The starting design is a 63-residue minibinder set against a bacterial DUF4910 domain-containing protein. All structures and outcomes here are predictions, made by evaluating modelled interfaces rather than by measurement.

Target: AETDPWHTYRFLFMPGTIGAITWLARNRERVERVRHGLVLACAGDSGALTYKRSRRGDAEIDRAVRYVLRASGRAHTVVDFSPYGYDERQFCSPGFNLPVGSLTRTPYAGYPEYHTSADNPDFVSPEAMTDTLETLWEVTRVLEGNRRYLNLSPYGEPQLGRRGLYGSLGGRSDTKQTQMAMLWVLNLSDGEHSLLDIAEKSDLPFAIVAEAAQALRGAGLLKE

Starting binder: SVLDALDRLFRSGDDVEVTISPRNGDEVLIVLSLNDDREFWREFVRRFAERFPGRYSVRSYES

A model of the two together, with the target as the first chain:
């Protein structure tokens, strides 16, 4: 198994809006390498998650977060981009227009005098913190696994049983899901659909779709 | 360790960048904007680092 992720991950711990502006100024030459971005703000309390889409609206990060929240059954809201918010405002300014969304729970009010000293950003729900971490992890798993493949035997159905693909991947309790995922992957892998597209269309777990794709690739039926 | 370095930098109050993976590829930028909740962010990074095996580098930005 590979020891490193495919993407380079940069975790930025920055004070407010000034931090984002400074990072952008100091890293101008690296900005075009930012393929996906996510701002987490006010995400440790027990409130439901809100995802605000990037200014692009349908970037891969926007789709991945929306998928993860829906597929996991988490209470959530997805909203359109607005230039009112946290650090994503700077990354999404029209000149940078980076594919950066935001994930929050209970936001701070923007005006300190409305909030007393009992504005308690330090109050953390361990359960919500764990849930936020799991959500982010699930998103990174989608980003790491989301590929487009081409079915190398697209004329008619390949004989999956003869190739030993049914049951032999196994040891898993989800053989029927895996078999269905292989069929969906073969049908939609025409160079125009990603595995995330397939997971959304099939309503199958992304991990199962990705596992099916790896098995089919190992059998010589898919290429990237 | 990267966690010890991170704890040291969190105590300084500087902006901190943690980079995972030396691969020269597309970047995923994760911005943690809760500057005043350092215990949450410390625990978050600890759990995340346990799940992302690989090479880490840590950089501070003096604010």

The binder's first strand pairs with the target strand running from Tyr9 to Phe13. Its second lies between that strand and the target's His36 to Leu40, hydrogen-bonding to both. Its second helix covers a hydrophobic target surface that includes Phe11, Phe13, Leu133 and Leu136. Below, mutated residues are the binder's, and the partners they touch are the target's.

## Round 1

Isoleucine 30, in the second strand against Phe11 and Leu136, goes to phenylalanine, and glutamate 62, grazing Arg26, to tyrosine. Predicted affinity holds steady, and neither is kept. Phe30 retains the backbone pairing and trades Leu136 for Tyr9 and Leu38, apparently an even exchange.

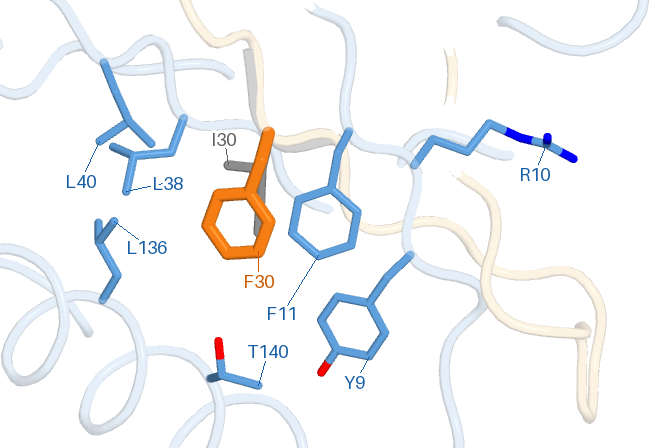
Isoleucine 30 to phenylalanine near Tyr9, Phe11 and Leu38, with the old side chain gray, the new one orange and target residues blue. These views use one predicted model apiece and draw its polar contacts as dashes; a bond that most other predictions lack is treated as absent in the text.

## Round 2

Leucine 32, on Phe13 and Leu40, becomes valine, and asparagine 35, on Pro15, becomes serine. The design ranks about the same, so the start stands. Val32 gives up Leu40 but adds a backbone bond to Met14, while Ser35 drifts off Pro15.

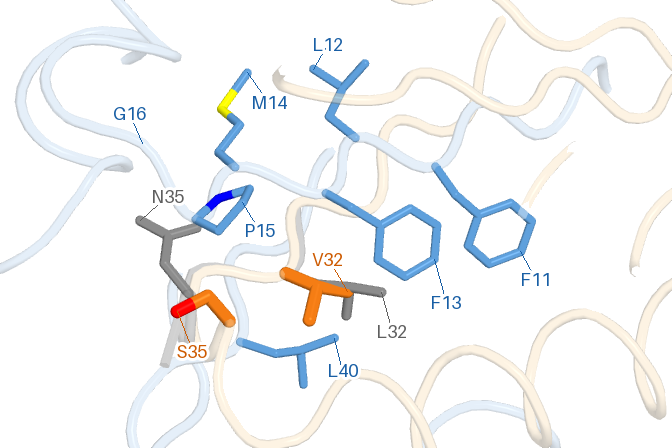
Leucine 32 to valine and asparagine 35 to serine, near Phe13, Met14 and Pro15.

## Round 3

Glutamate 27, salt-bridged to Arg10, changes to lysine; leucine 29, on Leu12, Trp23 and Phe91, to glycine; and valine 45, on Phe13, to threonine. The ranking is essentially unchanged, and nothing carries forward. The strand slips, with Gly29 taking over backbone partners of position 27. The contacts do not explain why the lost packing costs so little.

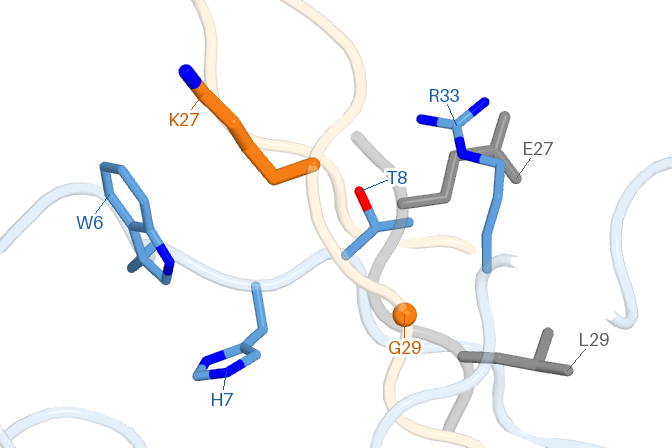
Leucine 29 to glycine and glutamate 27 to lysine near Trp6, Thr8 and Arg33, with the old binder overlaid on the new pose.

## Round 4

Valine 18 goes to glutamine and tryptophan 41 to arginine; both originals touch Phe13. Glutamate 27, paired with Arg10, goes to aspartate, and valine 31, against Val39 and Phe91, to isoleucine. Predicted affinity falls, and the set is dropped. Asp27 and Ile31 preserve most contacts, but Arg41 finds no stable partner, plausibly because charge suits this hydrophobic patch poorly.

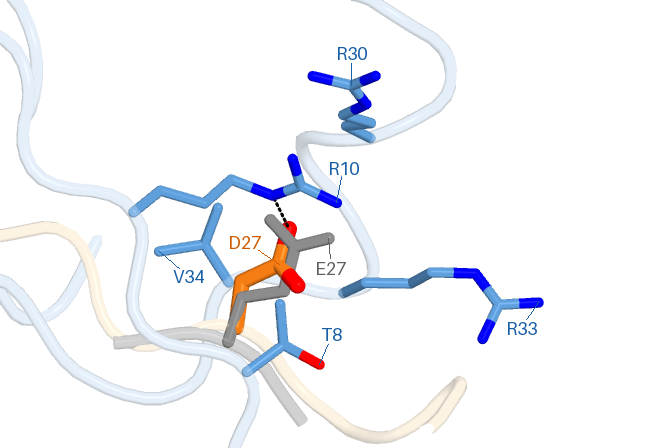
Glutamate 27 to aspartate among Arg10, Arg30 and Arg33.

## Round 5

Valine 28, nestled against Tyr9, His36 and Leu143, becomes asparagine, and proline 53, skimming the target's N-terminus, becomes lysine. The prediction barely moves, leaving the start in place. The pose shifts, with Asn28 bonding to Arg35 and Lys53 to the Thr3 backbone, perhaps offsetting lost packing.

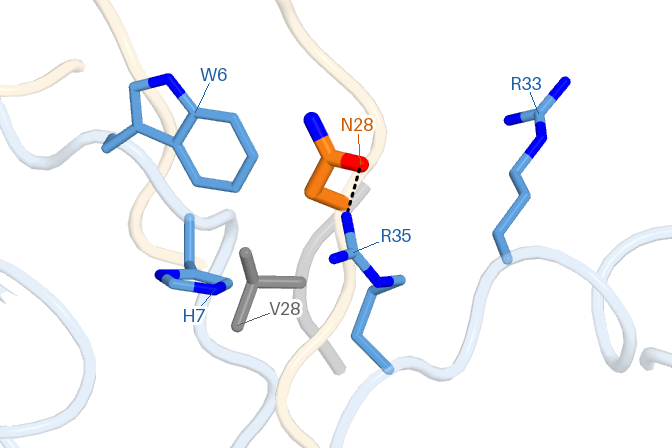
Valine 28 to asparagine near Trp6 and Arg35, with the old binder overlaid on the new pose.

## Round 6

Threonine 19, hydrogen-bonded to Arg10, goes to valine, and aspartate 26, salt-bridged to Arg35, to arginine. Leucine 32, on Phe13 and Leu40, goes to valine, and serine 33, bonded to Leu40 and Asp87, to proline. This ranks better and becomes the best design so far. Arg26 lies along Trp6 and His7, which may outweigh its like charge beside Arg35. Val32 again bonds to Met14, while Pro33 loses serine's hydrogen bonds. No single mutation can be credited.

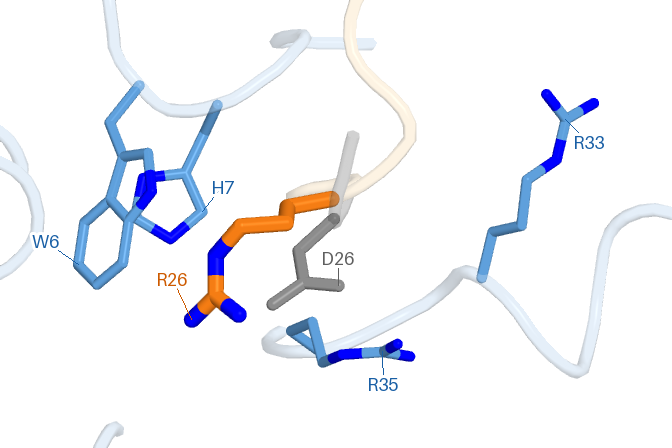
Aspartate 26 to arginine beside Trp6, His7 and Arg35.

## Round 7

Asparagine 24, bonded to the Pro5 and His7 backbone, and leucine 29, on Trp23 and Phe91, both become tryptophan. Arginine 47, on Leu133, becomes leucine, and phenylalanine 52, on Trp137, arginine. The result ranks worse and is set aside. Arg52 gains a salt bridge to Glu144, but Trp24 abandons the loop's hydrogen bonds, and Trp29 may crowd its site.

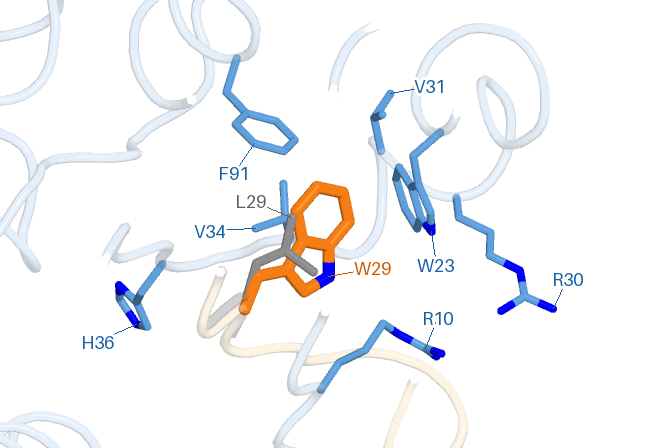
Leucine 29 to tryptophan near Trp23, Val34 and Phe91.

## Round 8

Proline 33, on Ala41, changes to aspartate; tryptophan 41, now without a lasting contact, to methionine; and tyrosine 61, on Leu12, Met14 and Trp23, to leucine. Predicted affinity rises, and all three stay. Asp33 restores the backbone bond to Leu40, despite sitting near Asp87. Flexible Met41 settles against Phe11, Phe13, Leu40 and Leu136. Either could compensate for Leu61's reduced packing.

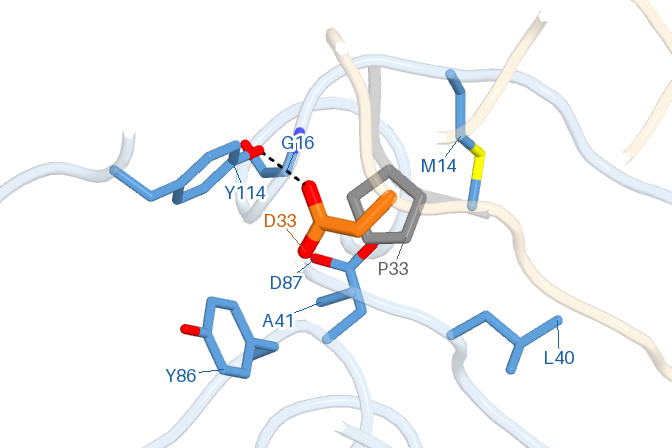
Proline 33 to aspartate near Leu40, Ala41 and Asp87.

## Round 9

In the loop after the second strand, leucine 34, on Met14 and Pro15, goes to arginine, and aspartate 36, brushing Ser117, to glutamate. The pair ranks better and is carried forward. Arg34 turns toward Ala41 and Cys42, while Glu36 has no steady partner, so the contacts offer little explanation.

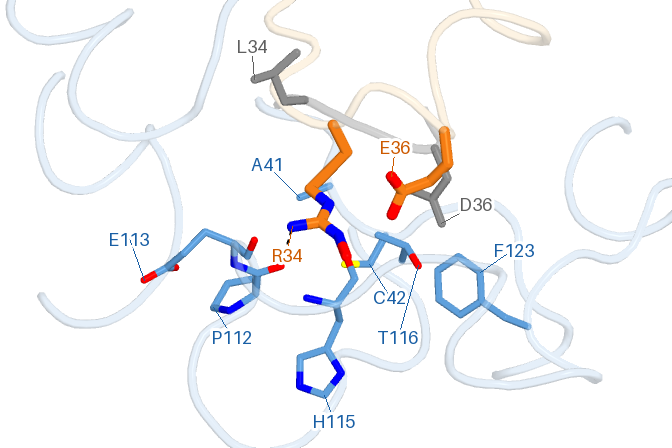
Leucine 34 to arginine and aspartate 36 to glutamate, near Ala41, Cys42 and Thr116.

## Round 10

Glutamate 17, salt-bridged to Arg10, becomes tyrosine. Valine 28, reaching Leu143, and valine 32, on Phe13, each become alanine. Phenylalanine 44, on Phe11, Leu136, Trp137 and Thr140, becomes valine. Predicted affinity falls sharply, and all are discarded. Tyr17 reaches Trp23 but forfeits the salt bridge, Ala28 loses Leu143, and Val44 loses Trp137 and Thr140. The losses probably add up.

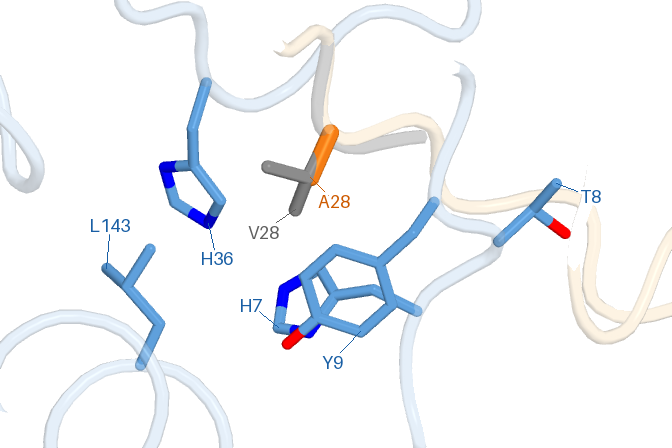
Valine 28 to alanine near Tyr9, His36 and Leu143.

## Round 11

Arginine 23, grazing Asp4 and Pro5, goes to aspartate. Aspartate 33, near Asp87, and aspartate 37, bonded to the Cys42 and Ala43 backbone, go to serine. Phenylalanine 44, on Phe11 and Trp137, again goes to valine. The ranking stays level, so round 9's design remains. Asp23 forms salt bridges with Arg30 and Arg33, while both serines largely disengage. Val44 alone therefore seems unlikely to explain the previous drop.

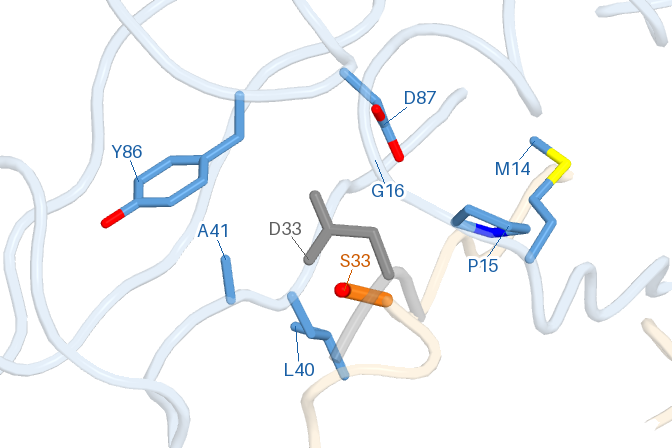
Aspartate 33 to serine near Gly16, Leu40 and Asp87.

## Round 12

Valine 19, on Arg10, changes to glutamine, and valine 31, against Leu12, Val39 and Phe91, to asparagine. The design ranks worse and is not kept. Gln19 and Asn31 hydrogen-bond to Arg10 and Asp87 respectively, but burying an amide among mostly hydrophobic neighbours may cost more than these bonds return.

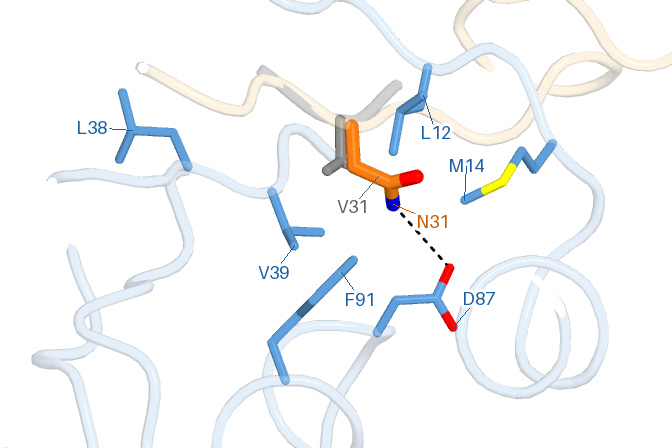
Valine 31 to asparagine among Leu12, Val39, Asp87 and Phe91.

## Round 13

Leucine 6, on Phe13, becomes phenylalanine; glutamate 17, on Arg10 and Leu12, aspartate; leucine 29, on Trp23 and Phe91, isoleucine; and leucine 61, on Met14, tyrosine. This ranks far worse, and the best design so far is unchanged. Asp17 keeps its salt bridge but loses Leu12, and Ile29 loses Trp23, which Tyr61 picks up. These modest changes hardly account for so large a drop.

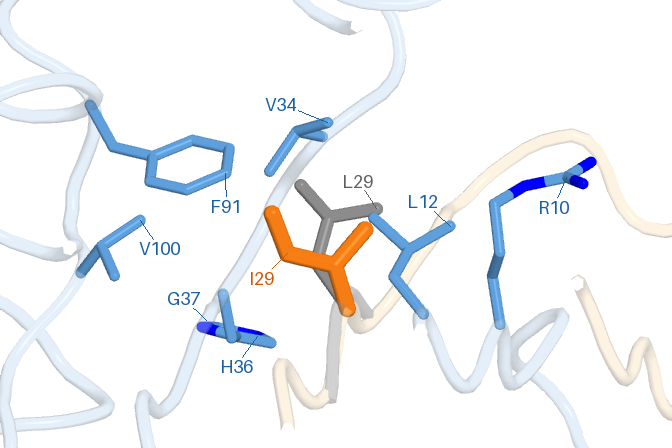
Leucine 29 to isoleucine near Arg10, Val34 and Phe91.

## Round 14

Aspartate 15, on Met14 and Pro15, goes to serine; isoleucine 20, on Pro5 and Tyr9, to leucine; serine 21, grazing Thr8, to histidine; and phenylalanine 44, on Phe11 and Trp137, to threonine. Predicted affinity rises, giving a new best design so far. Leu20 moves onto Phe11, and His21 packs against Pro5 and makes a backbone bond to Thr8, possibly securing that end of the sheet. Thr44 touches Phe11 and Leu133, suggesting that a ring is unnecessary here.

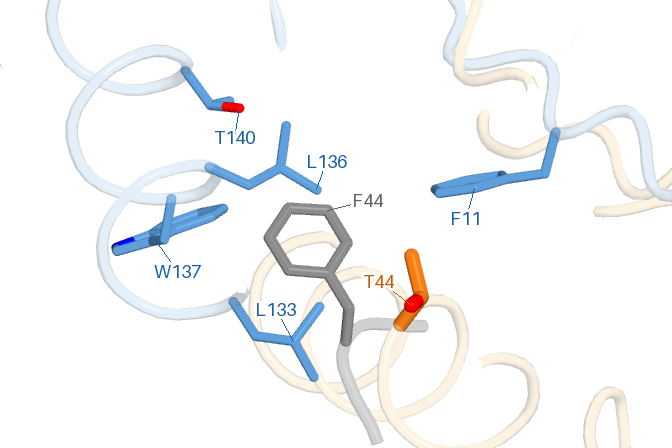
Phenylalanine 44 to threonine near Phe11, Leu133 and Trp137.

## Round 15

Glutamate 17, bonded to Arg10 and Trp23, becomes aspartate, and arginine 26, along Trp6 and His7, alanine. Arginine 34, now on Phe13, Met14 and Pro15, becomes glutamine, and phenylalanine 40, against Leu40, Met129 and Leu133, serine. The set ranks worse and is dropped. Gln34 keeps its partners, but Asp17 loses Trp23, Ala26 loses His7, and Ser40 leaves a hydrophobic site nearly empty, a likely cost.

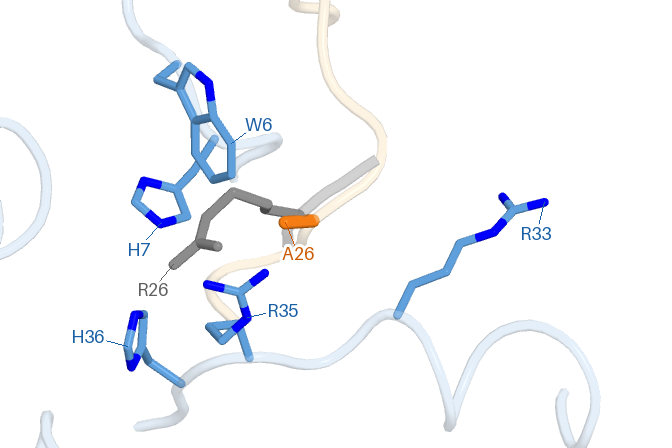
Arginine 26 to alanine beside Trp6, His7 and Arg35.

## Round 16

Histidine 21, on Pro5, changes to tyrosine, and valine 45, on Phe11 and Phe13, to arginine. Predicted affinity falls steeply, and neither survives. Tyr21 preserves histidine's contacts, whereas Arg45 has no stable partner. Threonine was tolerated at 45 in round 3, so the likelier problem is a long, charged side chain against those rings.

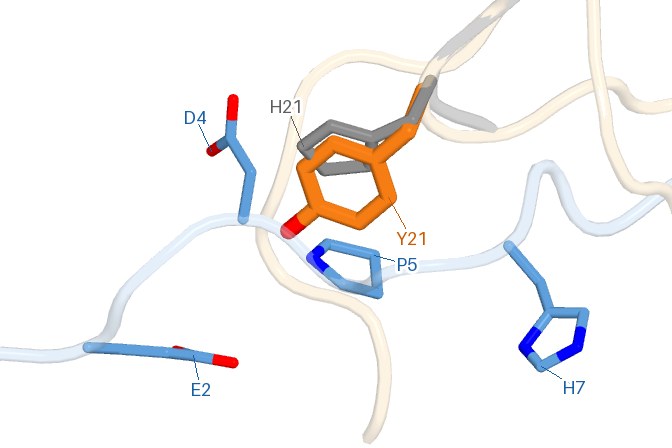
Histidine 21 to tyrosine near Asp4 and Pro5.

## Round 17

Arginine 26, on Trp6 and His7, reverts to aspartate, and arginine 34, on Phe13 to Pro15, to leucine. Aspartate 33, bonded to the Gly16 backbone, goes to arginine. The design ranks worse and is set aside. Leu34 keeps its contacts, and Asp26 regains the Arg35 salt bridge but leaves Trp6 and His7. Arg33 swings to Tyr86. The lost packing and Gly16 bond may both matter.

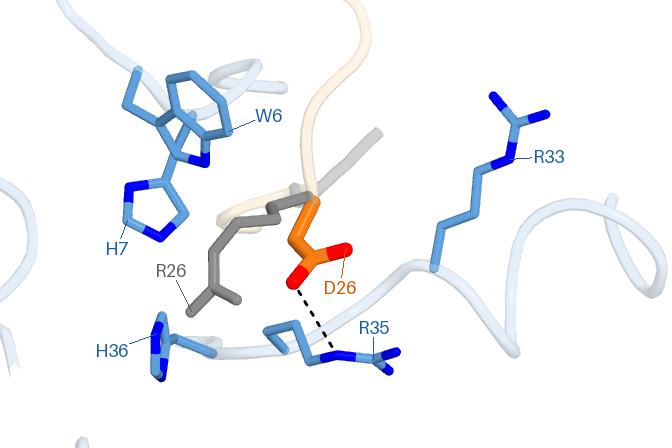
Arginine 26 to aspartate near Trp6, His7 and Arg35.

## Round 18

Valine 28, on His7, Tyr9 and His36, becomes threonine; valine 32, on Phe13 and Leu40, alanine; and glutamate 36, now bonded to Cys42 and Ser117, aspartate. Predicted affinity falls, and none is retained. The strand pairing holds, but Thr28 loses His7, Ala32 loses Leu40, and Asp36 seems too short to keep the hydrogen bonds.

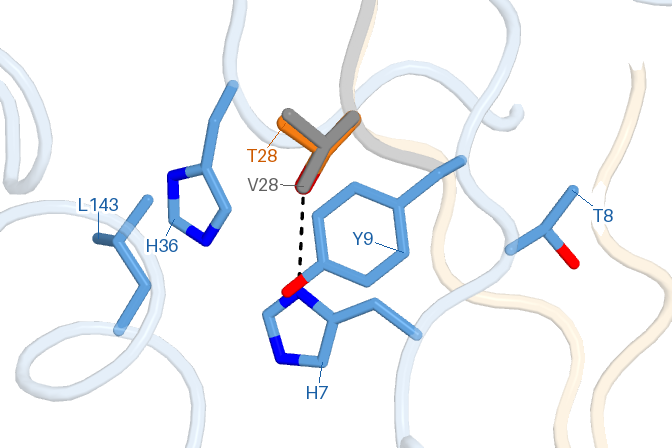
Valine 28 to threonine near His7, Tyr9 and His36.

## What the predictions favor

The best design overall comes from round 14 and also carries the mutations of rounds 6, 8 and 9. It ranks far better than the start, with a confidently predicted interface.

Final binder: SVLDALDRLFRSGDSVEVVLHPRNGREVLIVVDRNEDREFMRETVRRFAERFPGRYSVRSLES

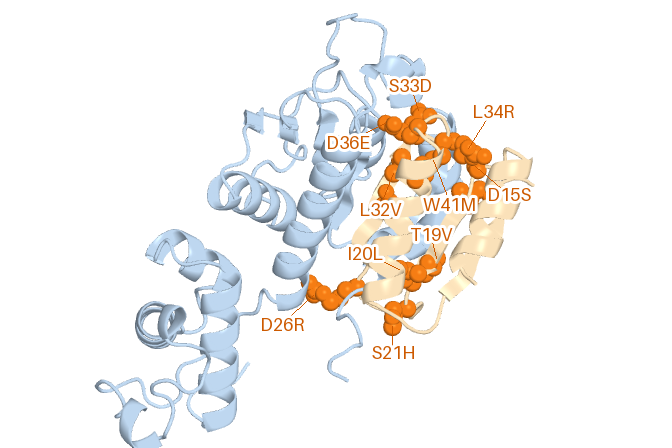
The final complex, with the target pale blue, the binder pale orange and side chains that differ from the start as orange spheres.

Most mutations came in groups, so preferences at single positions are inferences. The predictions favor a binder that pairs its backbone with the target's Tyr9 to Met14 and His36 to Leu40, using moderate-sized hydrophobic side chains at binder positions 28 to 32. Binder Glu17 and Glu27 complement the target's Arg10. In the loops, the favored binder residues are Arg26, long enough to lie along target Trp6 and His7, and Glu36, which reaches target Ser117.

On the binder's second helix, Phe40, Met41, Val45, Phe48 and the adjoining Phe52 cover the target's hydrophobic face, while position 44 can be small. The predictions argue against arginine at binder positions 41 and 45, shortening Glu17, or shrinking Phe40 or Val32. Against this target, a new salt bridge or hydrogen bond is seldom predicted to be worth the packing given up for it.